Our target was an RNA-binding protein from Hyphomicrobiales, or possibly one domain of it. The site spanned helices, strands and loops, with arginines lying among aromatic and aliphatic side chains.

The target sequence was: MAVRQRLDKWLWFARVASSRSLAARLVAEGHVRLNARRVETPAKPVQPGDVLTIALERQVRVLKILAPGTHRGGFPEASLLFEDLTSRSQS

The binder, an antibody Fv, began as: VH: EVQLVQSGAEVKKPGASVKVSCKASGYTFTDHEMHWVRQAPGQGLEWIGGIEPLDGDAYYRRKFQGRVTMTADTSTSTVYMELSSLRSEDTAVYYCARYVQKLLKFSGRLLYWGQGTLVTVSS VL: DVQVTQSPSSLSASVGDRVTITCRSSQSLLDSYGENFLSWYLHKPGKAPQLLIYDATSRESGVPDRFSGSGSGTDFTLTISSLQPEDFATYYCLQDYGSDWTFGQGTKVEIK

The predicted pose of the binder on its target:
Amino acid sequence: MAVRQRLDKWLWFARVASSRSLAARLVAEGHVRLNARRVETPAKPVQPGDVLTIALERQVRVLKILAPGTHRGGFPEASLLFEDLTSRSQS
Amino acid sequence: EVQLVQSGAEVKKPGASVKVSCKASGYTFTDHEMHWVRQAPGQGLEWIGGIEPLDGDAYYRRKFQGRVTMTADTSTSTVYMELSSLRSEDTAVYYCARYVQKLLKFSGRLLYWGQGTLVTVSS
Amino acid sequence: DVQVTQSPSSLSASVGDRVTITCRSSQSLLDSYGENFLSWYLHKPGKAPQLLIYDATSRESGVPDRFSGSGSGTDFTLTISSLQPEDFATYYCLQDYGSDWTFGQGTKVEIK
């Protein structure tokens, strides 16, 4: 069985959301694109190389997944899970 | 109105364990981490750790690793902190506090606090 | 480990005084998005701590305008522009950047 990480859990490990419940809601409500396609399934498996676009009314984050999370750590550990592409994607 | 109501004061002997509860109301319990902070007499505030209540995933300050366990009961909207192998220096007021982090922000804050629970460890 | 150190440890002041408290971090608390992992709290004996400032400079809703936060990276300041009787308390900064979160040692603001 392949090791997979749920999108909602990854968002919590990356400190994008304060809980997996909020991360799941963010995804279910259509605020997340995975590799340019909207995803509405919080359990969607993600892997290194995937690109997430997370858009709220006045905020956008574009994150390339570098690794799965293993625990909720401090920001230095969380920042190792992704490469931030936001400045390259904004006009 | 957000409320965090903690269990009552405890008196324990060295070597025992204590389990403090924090019952939450006024918000969706699983939306926010719950954290624990203590203050020993004459000392400053000290962070102990936190828990994500949906999955029960906890993380602890290293000095407490191995002595502290945090759990969450979503059916009662209650978080518990258990501290084992108590010593006299564990005498403190223990607070639960709700960590609030806005979506797409990486930093957060301890916005809502319980009333505190005095734990006294004495022979 | 990320450590934060407050200065001064205590001070005496009168109602109406401008009070400045500093918090210095052993490493930068600034992320690549411009967020600072630093918050300020007020604590009185017998009461729960109260949040004043988050993200270094943002005043929490309901906190009086006389409280302001400034600084970024490693050096942060809490300013009380005109001290009121209810402001005599101990003030703490908290960093939530590292895997161990740490409070400063506290600054006790006492009546002169």

I'll mark its heavy and light chain residues with H: and L: and leave target residues bare, numbering sequentially along each chain. Every structure and outcome here reflects how a prediction model saw the interface, and none was measured in a lab. Each round edited the best design so far, which I'll call the parent sequence.

Round one made H:L104→F in CDR-H3, and predicted affinity increased. The leucine had rested against I54, L56, Q59 and R61 on the target's strands, with backbone hydrogen bonds to V16 and R61. Phenylalanine kept the packing but lost those bonds, and the salt bridge from L:E35 to R61 also went. Meanwhile, H:L103 reached L26 and L:Y33 reached F75. Better nonpolar packing may have outweighed the polar losses. The edit was carried forward.

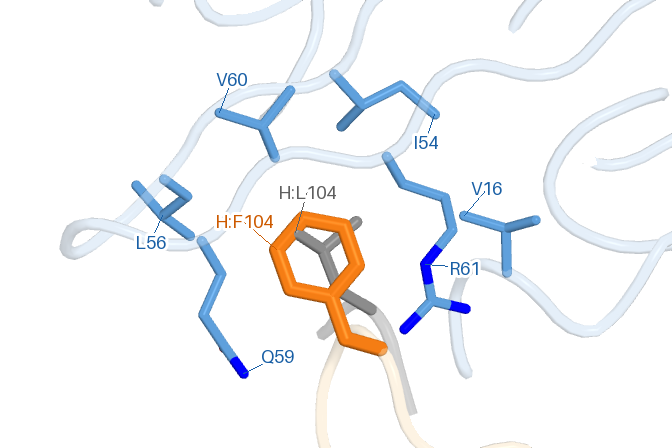
H:L104→F beside I54, L56, Q59 and R61, with the old side chain gray, the new one orange and target residues blue. Each close-up shows one of several predicted models, with close polar atoms joined by dashes; some don't hold up in repeat predictions, and the text doesn't count them.

Round two tried H:Y59→W in CDR-H2, which left predicted affinity about the same. Tyrosine had lain against R72. The larger tryptophan touched W12 as well, while H:E52 lost its contact with S19. It looked like an even trade, and the parent sequence kept its tyrosine.

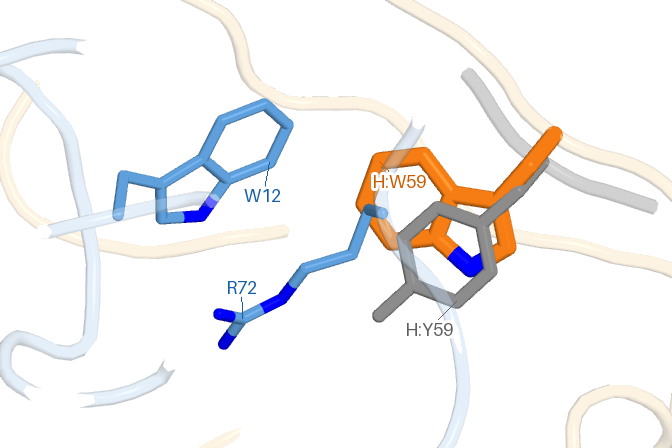
H:Y59→W with target residues W12 and R72.

In round three, L:Y33→E in CDR-L1 made the design less likely to bind, by the model. Tyrosine had touched R61, F75 and D84 and hydrogen-bonded to D84. Glutamate held on to R61 alone and put a negative charge near D84. In this pose, swapping a ring and a hydrogen bond for repulsion probably explained the cost. The edit was set aside.

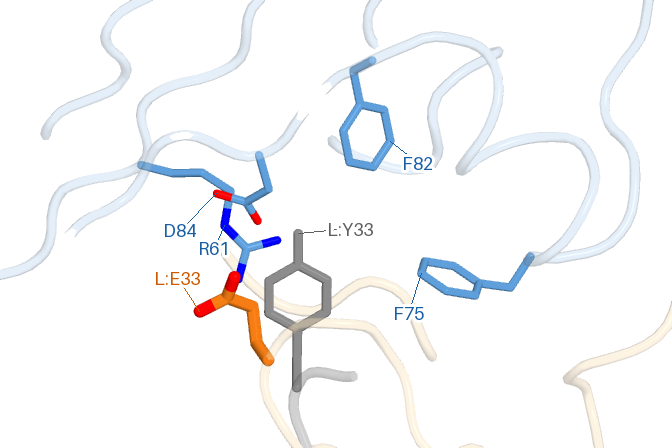
L:Y33→E near R61, F75 and D84.

With H:D55→E in CDR-H2, round four saw predicted affinity decrease. Aspartate had formed salt bridges with K9 and R20. Glutamate still touched R20 but made neither bridge, and H:E52 lost its hydrogen bond to the R20 backbone. The extra methylene apparently put the same charge in a less useful place, so aspartate stayed.

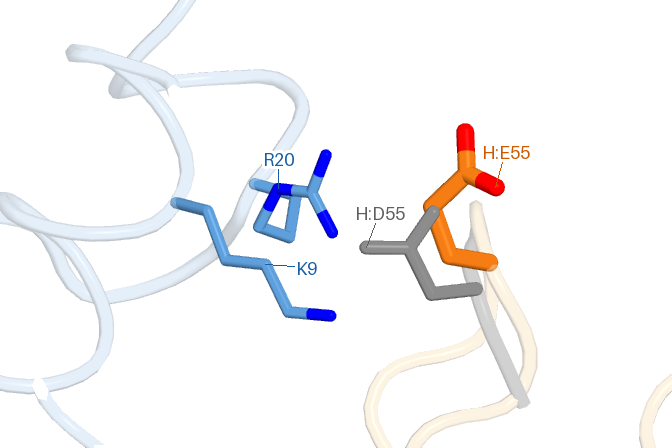
H:D55→E alongside K9 and R20.

Round five combined H:E52→Y and H:D57→Y in CDR-H2 with L:Y33→E, and the model judged the result more likely to bind. The pose shifted. H:E52 had touched W12 and S19 and bonded to the R20 backbone. Tyrosine there lay against W12 and R72, hydrogen-bonding to W12 and the S18 backbone. H:D57 had paired with K9 and touched W12, whereas its replacement met the loop at H71 and G73 and hydrogen-bonded to H71. Tyrosine offers both a flat face and a hydroxyl, which plausibly suited this mixed surface.

L:E33 again gave up the tyrosine's contact with F75 and sat near D84, but now it bridged to R61 and hydrogen-bonded to T86. Elsewhere, H:E33 gained a salt bridge to R15 and H:D31 lost one to R25. We can't credit any single edit, and all three entered the parent sequence, including the one that had hurt alone.

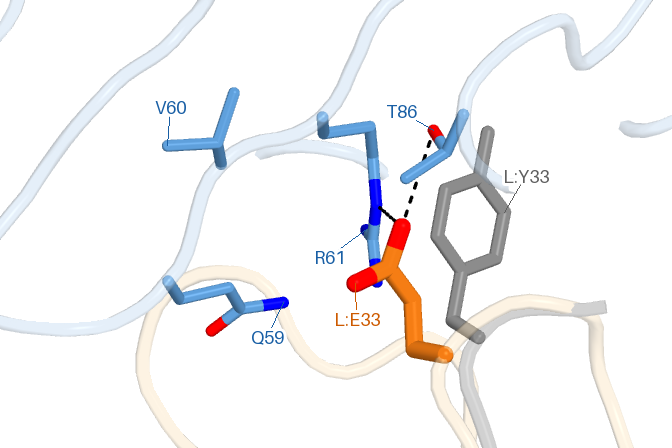
L:Y33→E near Q59, R61 and T86, with the old binder laid onto the new pose.

Round six brought together H:E33→Y, H:Y52→L and H:F106→D, one in each heavy chain CDR. Predicted affinity decreased sharply, and the model could not place the binder reliably. In the parent sequence, H:E33 had bridged to R15 and R72, H:Y52 had engaged W12, S18 and R72, and H:F106 had nestled among R15, V16, R61, F75 and F82. Disturbing any of these could have done the damage, and none of the edits was kept.

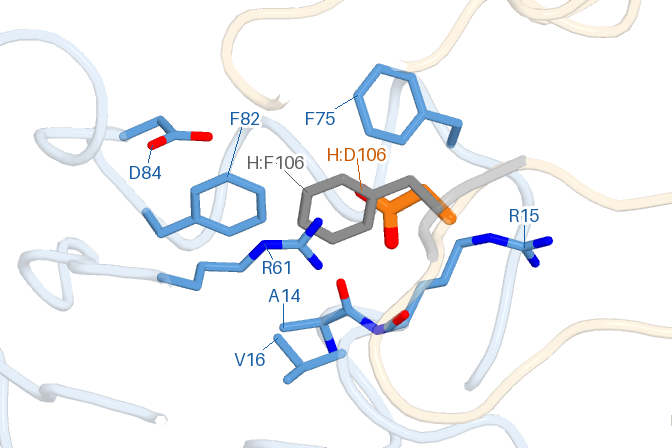
H:F106→D among R15, V16, R61, F75 and F82, with the variant laid onto the earlier pose.

In round seven, L:G34→R in CDR-L1 increased predicted affinity. Glycine had made no lasting contact, while arginine reached T86, although it also came close to the positive R61. Around it, L:E35 regained its salt bridge to R61, and L:D31 met F75 while nearing the like-charged D84. The added contacts across the loop may have outweighed both repulsions. Arginine joined the parent sequence.

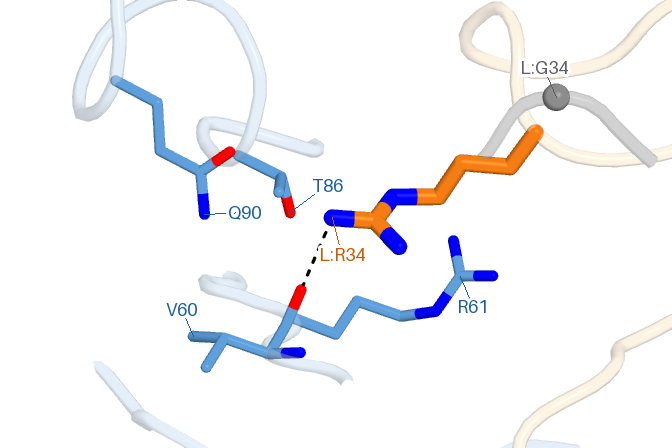
L:G34→R with V60, R61, T86 and Q90.

Round eight made H:L54→D in CDR-H2, leaving the design far less likely to bind, by the model. Leucine had leaned on W12 and R20. Aspartate still touched W12 and even formed a salt bridge with R20, so the contacts alone did not explain the drop. Perhaps stripping water from a carboxylate beside tryptophan cost more than the bridge returned. Leucine was retained.

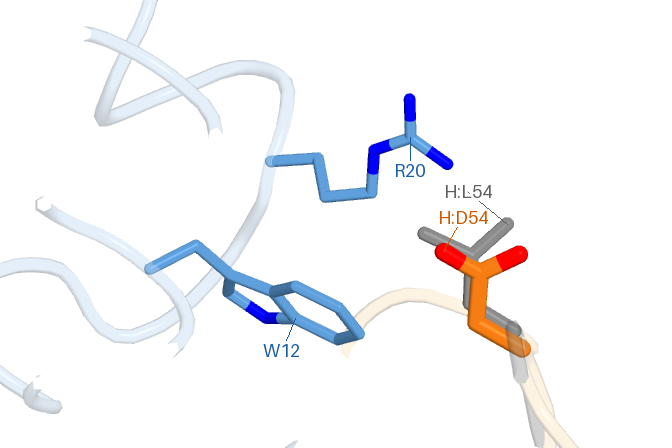
H:L54→D next to W12 and R20.

Round nine took H:E33→Y in CDR-H1 on its own, and predicted affinity fell steeply. No dependable pose emerged. A bulky, neutral ring cannot reproduce glutamate's salt bridges to R15 and R72, which suggested that they anchored the interface. This edit was dropped. It could have accounted for round six by itself, though that did not clear the other two.

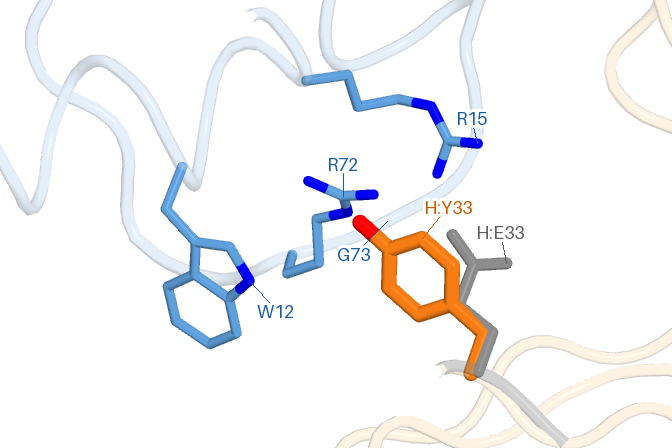
H:E33→Y near W12, R15 and R72, with the variant overlaid on the earlier pose.

After L:S32→P in CDR-L1, in round ten, the model found binding less likely. Serine had hydrogen-bonded to D84, and proline, which has no hydroxyl, made no stable contact. L:E33 picked up R61 and T86 but neared D84, while L:D31 lost F75 and L:R34 lost T86. The missing bond and a stiffer backbone may both have mattered. Serine stayed.

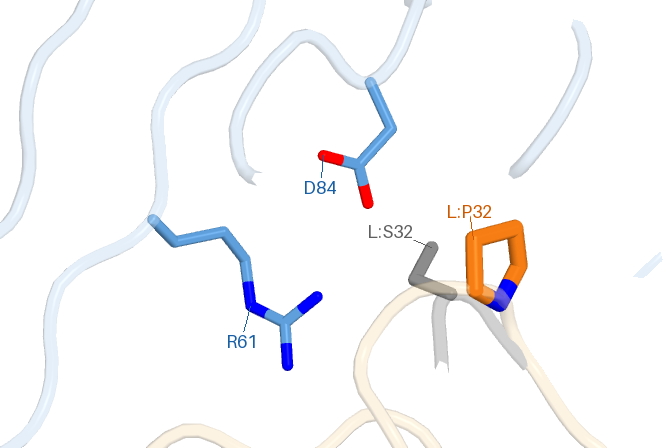
L:S32→P beside R61 and D84.

Round eleven introduced H:Q101→Y in CDR-H3, with a large decrease in predicted affinity. Glutamine had touched S18 and hydrogen-bonded to R72 and the R15 backbone. With tyrosine, the model settled on no trustworthy arrangement. The slim amide probably fitted a polar space where a ring could not, and it remained in the parent sequence.

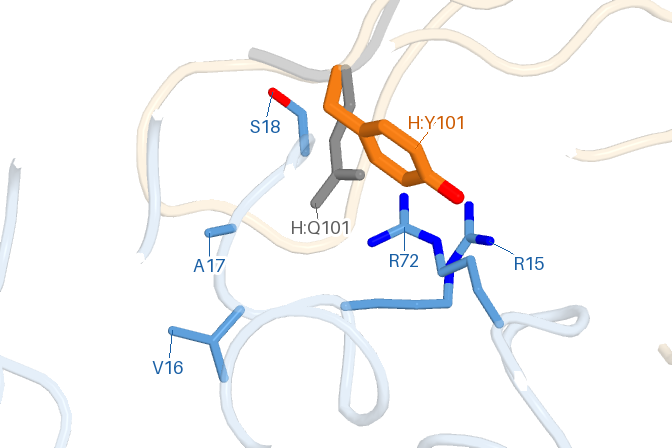
H:Q101→Y near R15, S18 and R72, with the variant laid onto the earlier pose.

Round twelve reversed the first edit with H:F104→L, and the design was about as likely to bind, by the model. Both side chains covered I54, L56 and Q59. Leucine also touched R61 and recovered the backbone bonds to V16 and R61, while L:D31 exchanged F75 for a salt bridge to R61. Phenylalanine stayed, but its earlier advantage seemed to depend on surroundings that had since changed.

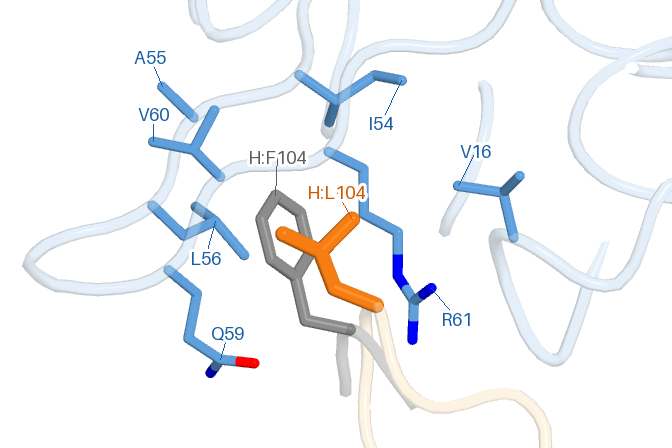
H:F104→L with V16, I54, L56, Q59 and R61.

For round thirteen, H:D31→K in CDR-H1 came with H:D55→W and H:Y57→R in CDR-H2. The model rated binding much less likely and gave no reliable pose. Before the edits, H:D31 had hydrogen-bonded to S21, H:D55 to the R72 backbone and H:Y57 to H71. Removing two acids and adding two bases plausibly suited an arginine-rich surface poorly, though we can't separate that from tryptophan's bulk. All three were discarded.

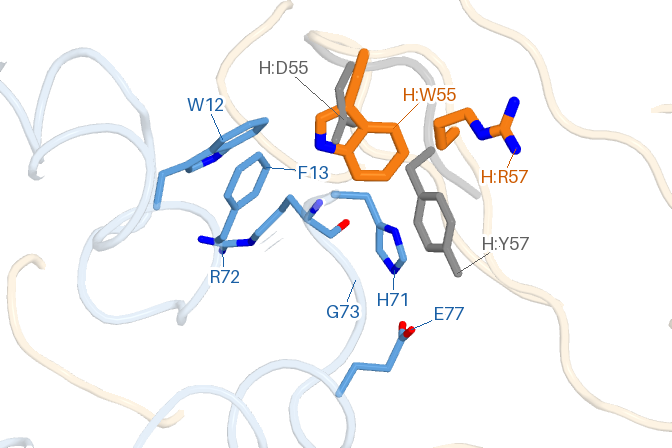
H:D55→W and H:Y57→R near W12, H71, R72 and G73, with the variant placed on the earlier pose.

Round fourteen made H:E33→K, H:L54→V and L:S32→G, and predicted affinity dropped a long way. The complex was too uncertain to read new contacts from. Lysine reversed the charge that had paired with R15 and R72, making it the natural suspect after round nine. But valine also shortened the side chain at W12 and R20, and glycine removed the hydroxyl bonded to D84. The parent sequence stood.

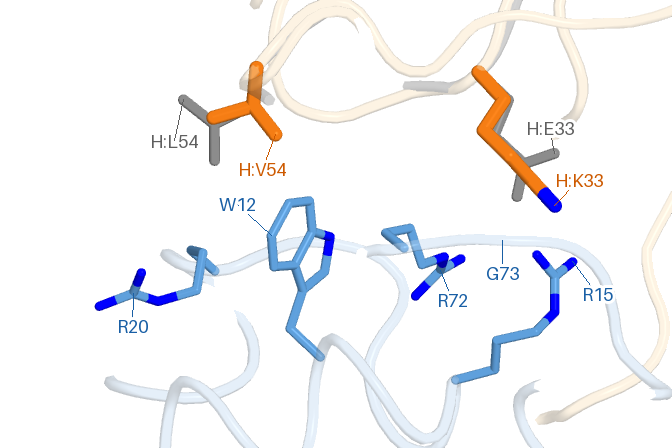
H:E33→K and H:L54→V near W12, R15, R20 and R72, with the variant laid onto the earlier pose.

In round fifteen, H:Y57→E in CDR-H2 made binding far less likely, by the model. Glutamate still touched H71 but lacked tyrosine's hydrogen bond to it and its contact with G73. H:Y52 also turned to R20, losing its packing against R72 and its bonds to W12 and S18. The two tyrosines may therefore have supported each other, and H:Y57 was kept.

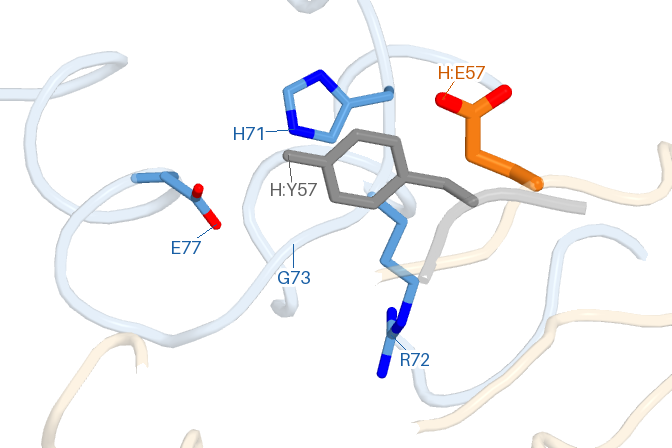
H:Y57→E beside H71, R72, G73 and E77.

Round sixteen joined H:H32→Y in CDR-H1 with H:F104→L and H:K105→S in CDR-H3, and predicted affinity was essentially unchanged. Neither H:H32 nor its replacement held a steady contact. H:K105 had only grazed R15 and Q59, and serine just brushed R15. Leucine again covered I54, L56 and Q59 and restored the backbone bonds. Little seemed to be at stake in these swaps, and none was adopted.

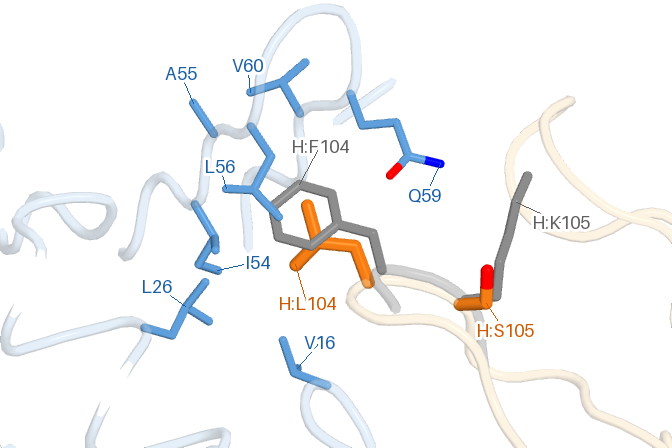
H:F104→L and H:K105→S with V16, I54, L56 and Q59.

Round seventeen tried L:S99→Y in CDR-L3, and predicted affinity held roughly level. Serine had scarcely reached P76, while tyrosine rested against it. Aromatic rings often pair well with proline, but this contact apparently added little, so serine remained.

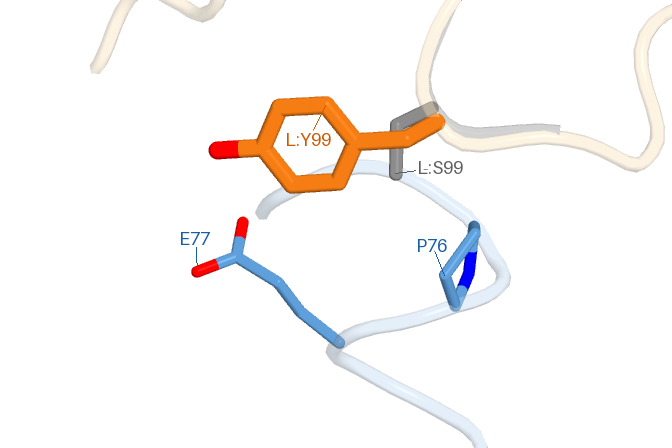
L:S99→Y next to P76 and E77.

The best design overall was thus the one from round seven, carrying H:E52→Y, H:D57→Y, H:L104→F, L:Y33→E and L:G34→R. By the model, it was far more likely to bind than the starting design, and its interface was confidently predicted.

Its sequence was: VH: EVQLVQSGAEVKKPGASVKVSCKASGYTFTDHEMHWVRQAPGQGLEWIGGIYPLDGYAYYRRKFQGRVTMTADTSTSTVYMELSSLRSEDTAVYYCARYVQKLFKFSGRLLYWGQGTLVTVSS VL: DVQVTQSPSSLSASVGDRVTITCRSSQSLLDSERENFLSWYLHKPGKAPQLLIYDATSRESGVPDRFSGSGSGTDFTLTISSLQPEDFATYYCLQDYGSDWTFGQGTKVEIK

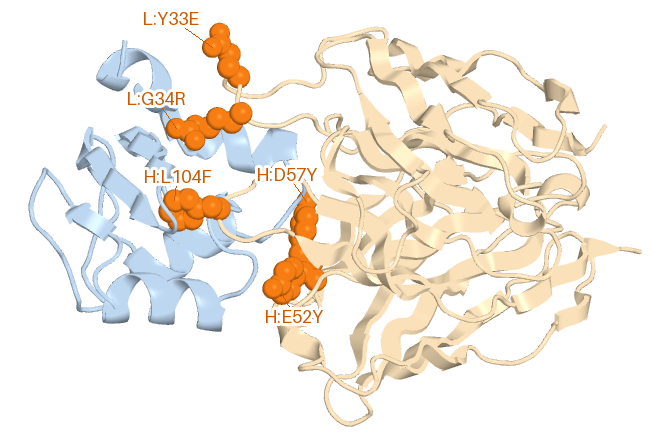
The whole final complex, with the target pale blue, the binder pale orange and side chains that differ from the start as orange spheres.

So what did this target want from a binder? At R15 and R72, the predictions favored an acid at H:E33 and a slim hydrogen-bonding amide at H:Q101. Around W12 and the loop from H71 to G73, they favored uncharged packing from H:L54 and the tyrosines H:Y52 and H:Y57. The strand patch at I54 and L56 took either H:F104 or leucine in the final setting. H:F106 supplied a ring against F75 and F82, though it was never edited alone. On the light chain, the predictions favored the hydroxyl of L:S32 facing D84 and the long side chain of L:R34 reaching T86.

They argued against tyrosine in place of H:E33 or H:Q101, proline at L:S32 and, in the earlier pose, a longer acid at H:D55. Combinations that added positive charge to CDR-H1 or CDR-H2 fared badly too. And despite all the target's arginines, acids in place of H:L54 or H:Y57 sharply lowered predicted affinity, so opposite charge alone was a poor guide to what a position needed.